# An antibody Fv against a DUF951 domain-containing protein

The binder covered a surface of strands and loops, with a helix at its edge, on a DUF951 domain-containing protein from the Terrabacteria group. Charged side chains lay there alongside hydrophobic ones and exposed backbone.

Target sequence: MNQYHYEVGDIVKLKKQHPCGSSEWEILRVGADFRLKCTGCGHQIMIARKLVEKNTKGLRKAGETE

Starting Fv: VH: QVQLVQSGAEVKKPGSSVKVSCKASGGSISSGNVKYSWVRQAPGQGLEWMGGIYPIFDLVNYAQKFQGRVTITADESTSTAYMELSSLRSEDTAVYYCARLDLDYFHEVWGQGTTVTVSS VL: DIQMTQSPSSVSTSVGDRVTITCRASQDIRQNVAWYQQKPGKAPKLLIYDAYNQQSGVPSRFSGSGSGTDFTLTISTLQPEDFATYYCQQEYSYPYTFGGGTKVDIK

The predicted pose of the binder on its target:
């Protein structure tokens, strides 16, 4: 069961890597589809909410530094 | 540059079913990251979303109003989406549109519409 | 379901005028509103997504604004080809829902 609370500006880590090697994405849109921006190369994609929820491995909130 | 061509108009009797096809062609159509949506419009009325499908994931969403009567499928090998509506009633008389959203470039195109008339 | 209340239902206007159409969502939908143009006998055409962004090929005279529950489509200088019916749509959660439409007619 997914317990993440997604907001614009958060960094989501997905199971699958982008070809650039990064698996972290900045959330640009929250809705029935998410817009995500790869933190490694800046490429943007749209992806269904259900798929984001299924594939999230971690979420870092906006303004928080690891 | 992608085009959607829908199947032709249909006249149906109450209680029967209709299956509308929506074929994508032209441009760069071999895509995994797309969504097809089905929207209908009764004569003189506004737009009503029925449901949609993400073909690569076989992920389908239906408006609750149509749950149990609508089936949305896709065939990736032919780039074709389908919508089947069963137990037809006169209020199902409408133009049925498909729309295809490219989720990588966020570009949406619509088919020409399919008129379905339900009458005895 | 999220209701989208669109106003006005119609407007009579002239080429060159500024046209403003509004949409109110029944709950916070962030910026997840799209605006469509539809001409008689034709399929809808996406103009604006995510409240602000033009789809490629859409003239710059079409702009969107708003967030939360209140959204606006603006046509800055109406052209002859802009007489049509306009719809807002929320894309925040299923089922997607449309406003009732605004018919923009020549005065």
């Amino acid at each position: 069961m997914n317990q993440y609370h997604y907001e614009v500006g958060d960094i989501v880590k997905l199971k699958k890597q982008h070809p650039c090697g990064s698996s972290e994405w900045e959330i640009l849109r929250v809705g029935a589809d998410f817009r995500l921006k790869c933190t490694g190369c800046g490429h943007q994609i749209m992806i269904a909410r259900k798929l984001v929820e299924k594939n999230t491995k971690g979420l870092r909130k906006a303004g928080e530094t690891e | 540059q992608v085009q959607l061509v829908q199947s032709g108009a249909e006249v149906k009797k109450p209680g029967s079913s209709v299956k509308v096809s929506c074929k994508a062609s032209g441009g760069s159509i071999s895509s995994g990251n797309v969504k097809y949506s089905w929207v209908r419009q009764a004569p003189g009325q506004g737009l009503e979303w029925m449901g949609g499908i993400y073909p690569i994931f076989d992920l389908v969403n239906y408006a609750q109003k149509f749950q149990g009567r609508v089936t949305i499928t896709a065939d990736e090998s032919t780039s074709t989406a389908y919508m089947e509506l069963s137990s037809l009633r006169s209020e199902d008389t409408a133009v049925y549109y498909c729309a295809r959203l490219d989720l990588d470039y966020f570009h949406e195109v619509w088919g020409q519409g399919t008129t379905v008339t339900v009458s005895s | 379901d999220i209701q989208m209340t669109q106003s006005p239902s119609s407007v009579s206007t002239s080429v060159g005028d500024r046209v403003t159409i509004t949409c109110r969502a029944s709950q916070d939908i962030r910026q997840n509103v799209a605006w469509y143009q539809q001409k008689p006998g034709k399929a809808p055409k996406l103009l604006i997504y995510d409240a602000y962004n033009q789809q490629s090929g859409v003239p710059s005279r079409f702009s969107g604004s708003g967030s939360g529950t209140d959204f606006t489509l603006t046509i800055s200088t109406l052209q002859p080809e802009d007489f049509a019916t306009y719809y807002c749509q929320q894309e925040y959660s299923y089922p997607y829902t449309f406003g009732g439409g605004t018919k923009v007619d020549i005065k």

All structures and outcomes here came from computation rather than measurement. Binder residues carry HC (heavy chain) or LC (light chain), and unprefixed residues belong to the target. Numbering is sequential along each chain and follows no antibody scheme.

## The heavy-chain loops

The first design carried HC p.Phe106Met, replacing a CDR-H3 ring that rested on the target's Met46. In this variant, predicted recognition of the target was about equal to that of the starting design. The methionine only grazed Arg35, which suggested that the ring's contact with Met46 was dispensable.

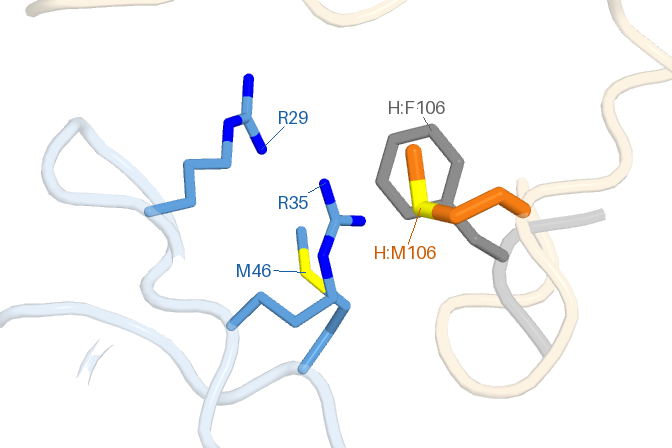
HC p.Phe106Met with Arg29, Arg35 and Met46; close-ups show the old side chain in gray, the new in orange and target residues in blue. These views use one predicted model apiece and draw its polar contacts as dashes; the text goes by what most predictions agree on, which may be fewer bonds.

In CDR-H2, HC p.Tyr54Ile replaced a tyrosine that hydrogen-bonded to Asp33 and lay against Ala48. The mutation left the modelled binder about as sticky as before. Isoleucine just brushed Asp33 and Met46, but new hydrogen bonds elsewhere, to Arg29 and the backbones of Tyr6 and Gln44, may have compensated.

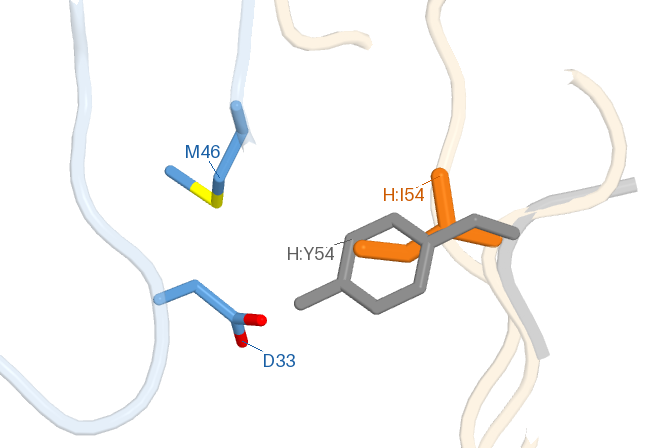
HC p.Tyr54Ile with Asp33 and Met46, the old binder laid onto the new pose.

## The basic side chains and the Ala32 loop

LC p.Asp50Leu changed a CDR-L2 aspartate that sat against Arg29 and formed salt bridges with Arg29 and Arg35. The call was that predicted binding went sharply down. The complex could not be modelled reliably, but leucine presumably left both arginines short of a countercharge.

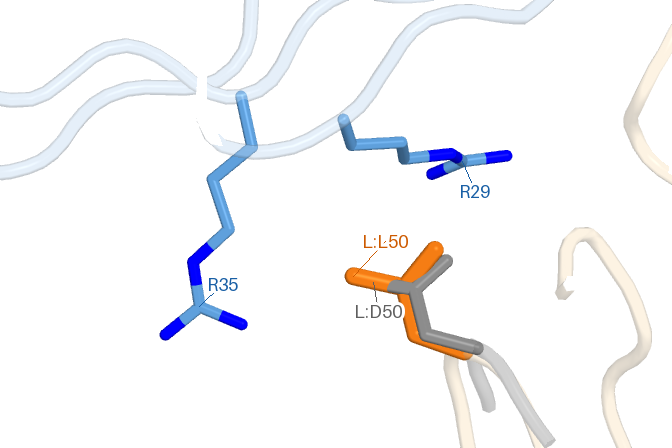
LC p.Asp50Leu with Arg29 and Arg35.

In CDR-L3, LC p.Glu91Gly removed a glutamate that made a salt bridge with Arg29 and a backbone-to-backbone hydrogen bond with Ala32. Owing to this mutation, the complex was predicted to weaken. No dependable pose emerged; lost charge was a likely cause, perhaps compounded by glycine's flexibility.

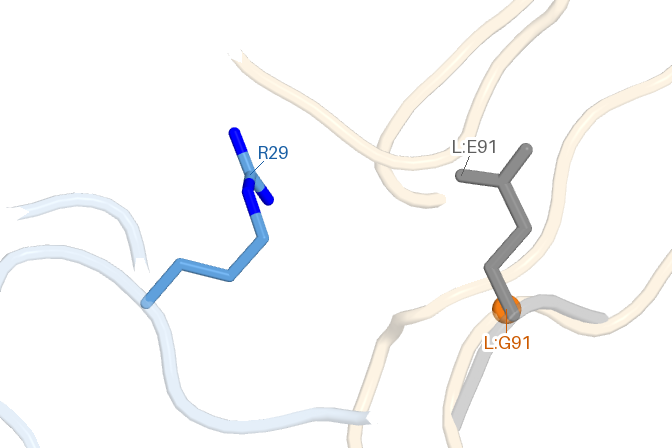
LC p.Glu91Gly with Arg29.

HC p.Asn61Ser shortened a CDR-H2 residue that hydrogen-bonded to Lys50. Set against the best design so far, the variant was predicted to bind about the same. Serine made no lasting target contact, so that hydrogen bond probably contributed little.

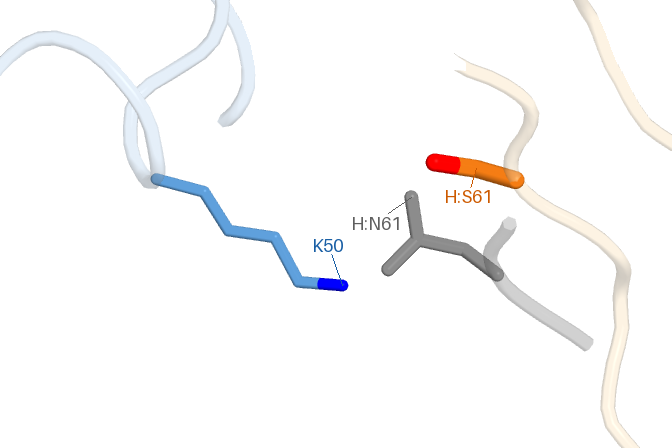
HC p.Asn61Ser with Lys50.

LC p.Tyr94Val replaced a CDR-L3 tyrosine that covered Ala32. Computed recognition was poorer than in the best design so far. The new pose was uncertain, though valine may have been too short to cover the small alanine as a broad ring could.

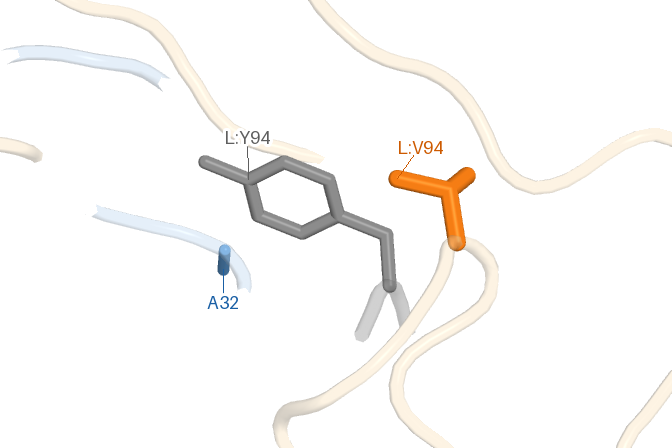
LC p.Tyr94Val with Ala32.

LC p.Glu91Tyr put an aromatic ring in place of the glutamate that paired with Arg29 and bonded to the Ala32 backbone. It rendered the binder less sticky in the prediction. Tyrosine kept the backbone bond and leaned on Arg29, but the salt bridge vanished, as did the packing of LC Tyr96 against Ala32. Together with the glycine result, this pointed to a need for negative charge.

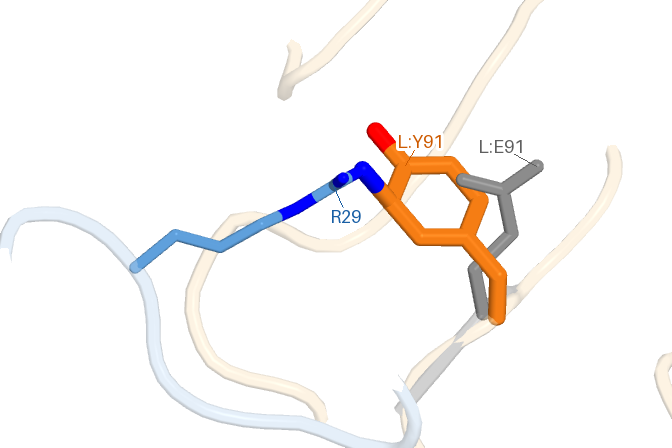
LC p.Glu91Tyr with Arg29.

LC p.Asp50Gln exchanged the aspartate bridging Arg29 and Arg35 for a longer, neutral amide. Here the call was that expected binding went down. No trustworthy pose was obtained. The penalty was milder than with leucine, suggesting that polarity partly substituted for charge.

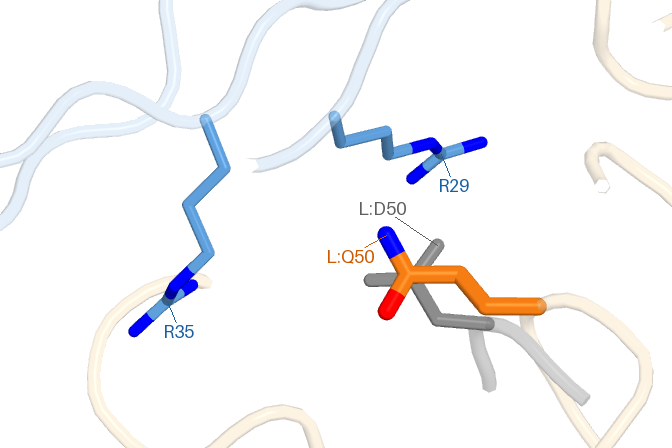
LC p.Asp50Gln with Arg29 and Arg35.

In CDR-L1, LC p.Asn32Met replaced an asparagine that hydrogen-bonded to Arg29 and the Val30 backbone. With this mutation, the modelled complex weakened greatly. Its contacts could not be assigned with confidence, but the long methionine may have fitted poorly so close to the target's backbone.

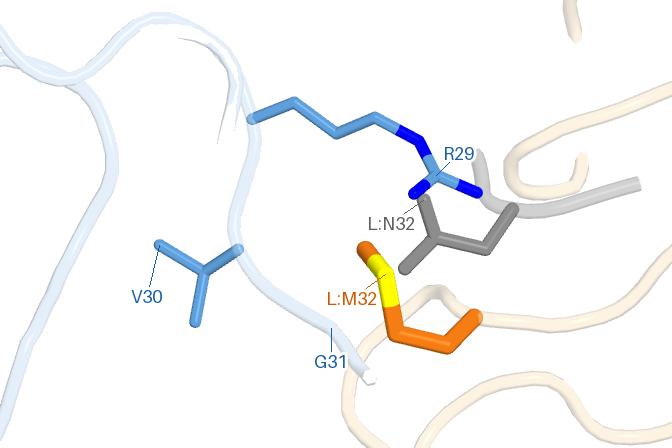
LC p.Asn32Met with Arg29, Val30 and Gly31.

HC p.Asn61Asp gave a negative charge to the residue hydrogen-bonded to Lys50. The variant and the best design so far, still the starting Fv, were predicted to bind about equally. Aspartate formed a salt bridge with Lys50, and HC Leu59 gained contact with Leu51. The charge pair perhaps only repaid the cost of displacing water.

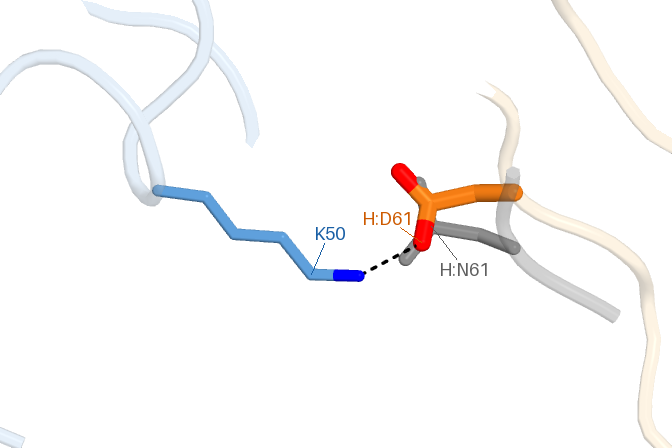
HC p.Asn61Asp with Lys50.

## CDR-H3 and the strand from Gly42 to Met46

HC p.Leu103Val shortened a CDR-H3 leucine that rested on Met46. Predicted recognition improved, and this became the best design so far. Valine lay along Gln44, Ile45 and Met46, and its backbone hydrogen-bonded to Arg35. HC Asn33 gained contact with His43 and a hydrogen bond to the Gln44 backbone, while HC Lys35 met Met46. The compact, β-branched residue probably let the heavy chain settle along this strand, outweighing some lost light-chain packing at Gly31 and Ala32.

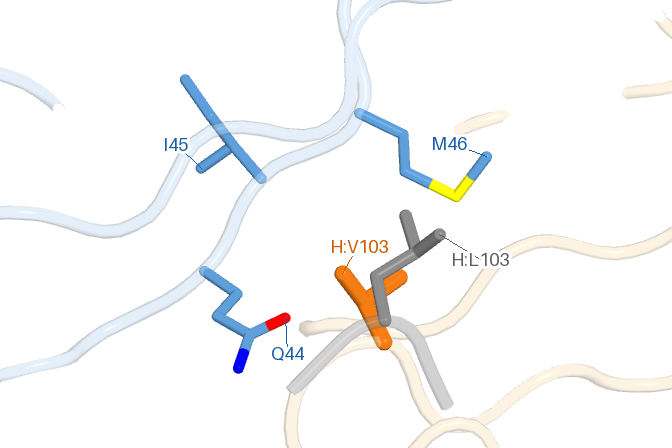
HC p.Leu103Val with Gln44, Ile45 and Met46, the old binder laid onto the new pose.

With that valine carried forward, HC p.Asp104Glu lengthened the neighbouring aspartate, which hydrogen-bonded to the Gln44 backbone. The modelled binder became neither noticeably more nor less sticky, and the mutation was not kept. Glutamate preserved the bond, which apparently sufficed although HC Val103 lost contact with Gln44.

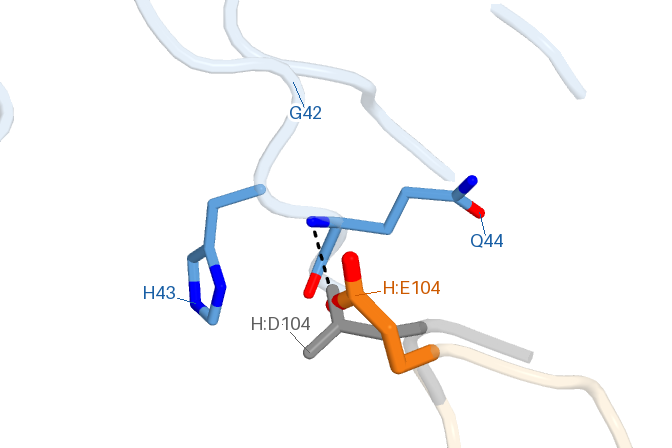
HC p.Asp104Glu with Gly42, His43 and Gln44.

## The light chain around Val30 and Gly31

LC p.Tyr92Glu replaced a CDR-L3 tyrosine whose backbone hydrogen-bonded to Arg49 and the Ala32 backbone. The call was a steep fall in predicted binding. Glutamate kept only the Ala32 bond, and LC Arg30 came close to the like-charged Arg49. HC Tyr54 gained a hydrogen bond to Asp33, but heavy-chain packing was lost at His43, Gln44 and Met46. The ring may therefore have helped to orient the whole binder.

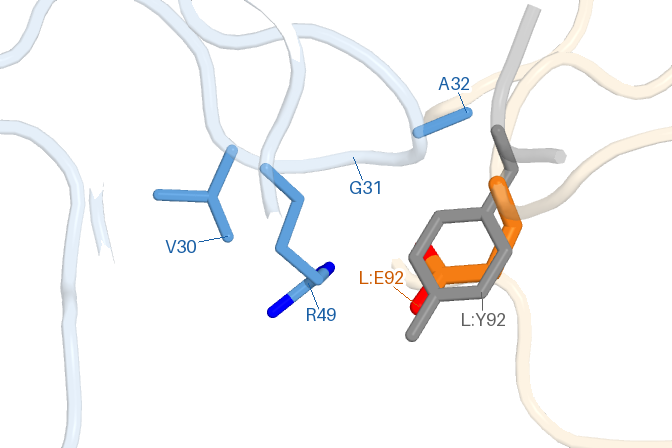
LC p.Tyr92Glu with Val30, Gly31, Ala32 and Arg49.

LC p.Asn32Val replaced the asparagine bonded to Arg29 and the Val30 backbone. Owing to this mutation, the computed complex strengthened, and the design with both valines became the best so far. Valine gave up those hydrogen bonds and pressed against Arg29, as HC Phe106 now did too, while LC Glu91 lost a backbone bond to that arginine. Given the earlier methionine result, the site seemed to reward nonpolar packing only from a compact side chain.

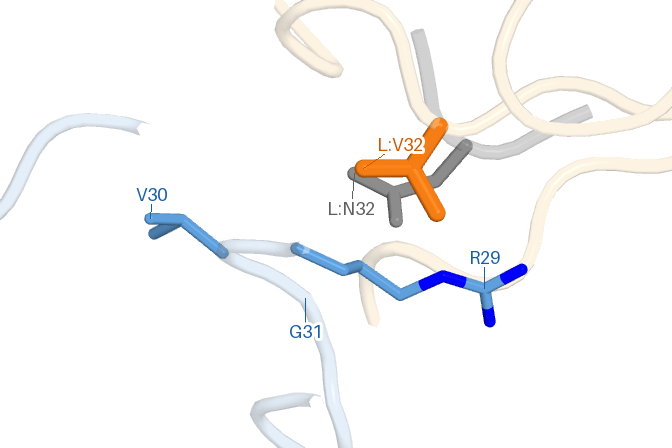
LC p.Asn32Val with Arg29, Val30 and Gly31.

## CDR-H1 and the loops facing Gln44, Val30 and Met46

HC p.Ser31Thr altered a CDR-H1 serine with no persistent target contact. Compared with the best design so far, the variant was expected to bind much the same. Threonine found no steady partner either, probably because it lay too far from the target.

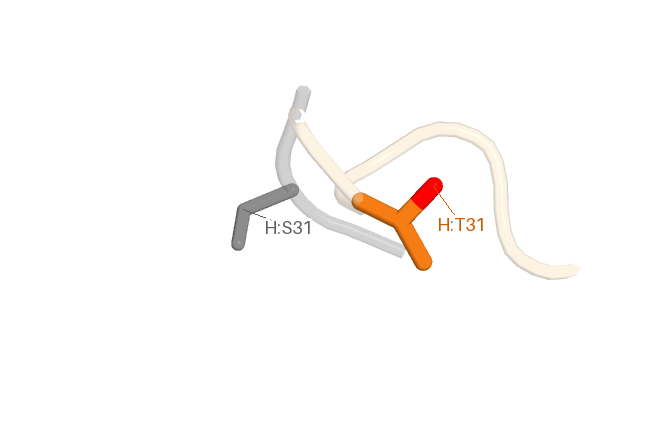
HC p.Ser31Thr, with no target residue near enough to draw.

HC p.Asp104Glu came up again, now alongside both valines, where the aspartate bonded to the Gln44 backbone and also held Gln44 through its own backbone. Predicted recognition was poorer than in the best design so far. Glutamate kept only the first bond, while touching and hydrogen-bonding to His43. LC Asp50 gained packing against Arg29, but HC Asn33 let go of His43 and Gln44, and HC Lys35 left Met46. The extra length, tolerated earlier, apparently disturbed its neighbours in this setting.

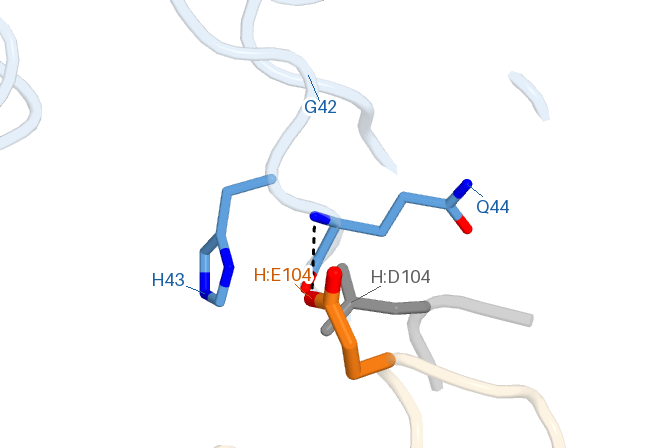
HC p.Asp104Glu with Gly42, His43 and Gln44.

LC p.Tyr92Ile removed the tyrosine that now lay against Val30, besides making its backbone bonds to Ala32 and Arg49. It rendered the modelled binder far less sticky. Isoleucine kept the Ala32 bond and touched Gly31, but lost Val30 and Arg49. Heavy-chain contacts with His43, Ile45 and Met46 also went, despite gains elsewhere at Glu7, Arg29 and Leu51. As with glutamate, losing the ring seemed to shift both chains.

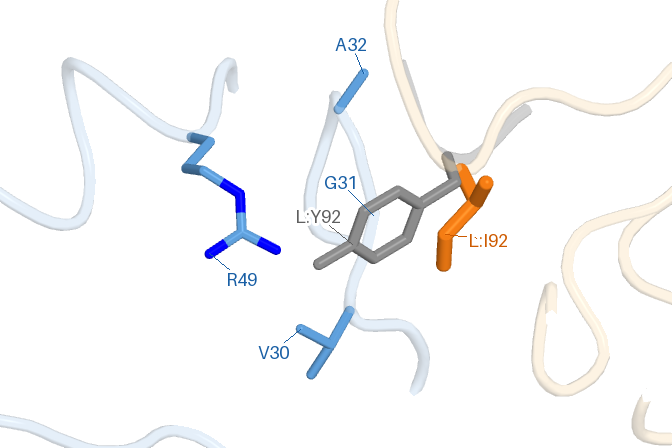
LC p.Tyr92Ile with Val30, Gly31, Ala32 and Arg49.

HC p.Tyr54Ile also recurred, with the tyrosine now resting on Met46. The call was that predicted binding stayed roughly flat. Isoleucine maintained that contact, although HC Lys35 lost its packing against Met46 and LC Arg30 against Val30. Either hydrophobic side chain appeared adequate here.

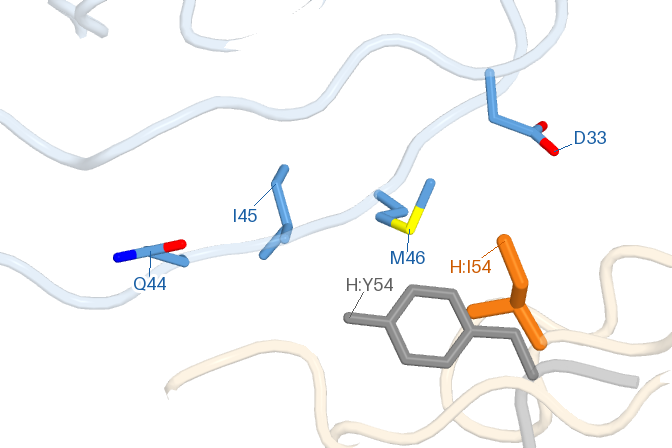
HC p.Tyr54Ile with Asp33, Gln44, Ile45 and Met46.

## The whole interface

The best design overall combined HC p.Leu103Val and LC p.Asn32Val. It was predicted to bind far better than the starting Fv, with moderate confidence in its modelled interface.

Final Fv: VH: QVQLVQSGAEVKKPGSSVKVSCKASGGSISSGNVKYSWVRQAPGQGLEWMGGIYPIFDLVNYAQKFQGRVTITADESTSTAYMELSSLRSEDTAVYYCARLDVDYFHEVWGQGTTVTVSS VL: DIQMTQSPSSVSTSVGDRVTITCRASQDIRQVVAWYQQKPGKAPKLLIYDAYNQQSGVPSRFSGSGSGTDFTLTISTLQPEDFATYYCQQEYSYPYTFGGGTKVDIK

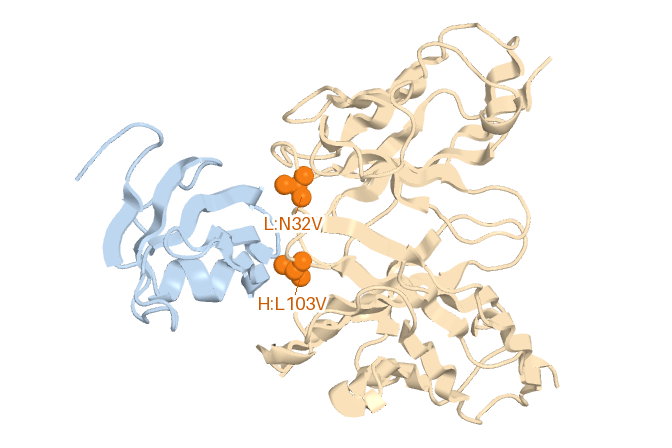
The final complex, with the target in pale blue, the binder in pale orange and side chains that differ from the start as orange spheres.

The predictions favored a binder that surrounded Arg29 with both charge and packing: acids at LC positions 50 and 91, and a compact valine at LC position 32. Around Val30 and Ala32 they favored tyrosines at LC positions 92 and 94. Along the strand from His43 to Met46, they favored valine at HC position 103, with aspartate the safer choice at HC position 104. HC Lys35 and LC Tyr96 engaged Asp33, and HC Asn33 held His43 and Gln44, though none of the three was mutated.

HC positions 31, 54, 61 and 106 tolerated the substitutions tried, although the last was tested only before its ring met Arg29. By these predictions, the changes to avoid were neutralizing either light-chain acid, placing a long side chain such as methionine at LC position 32, and removing the ring of LC Tyr92 or LC Tyr94.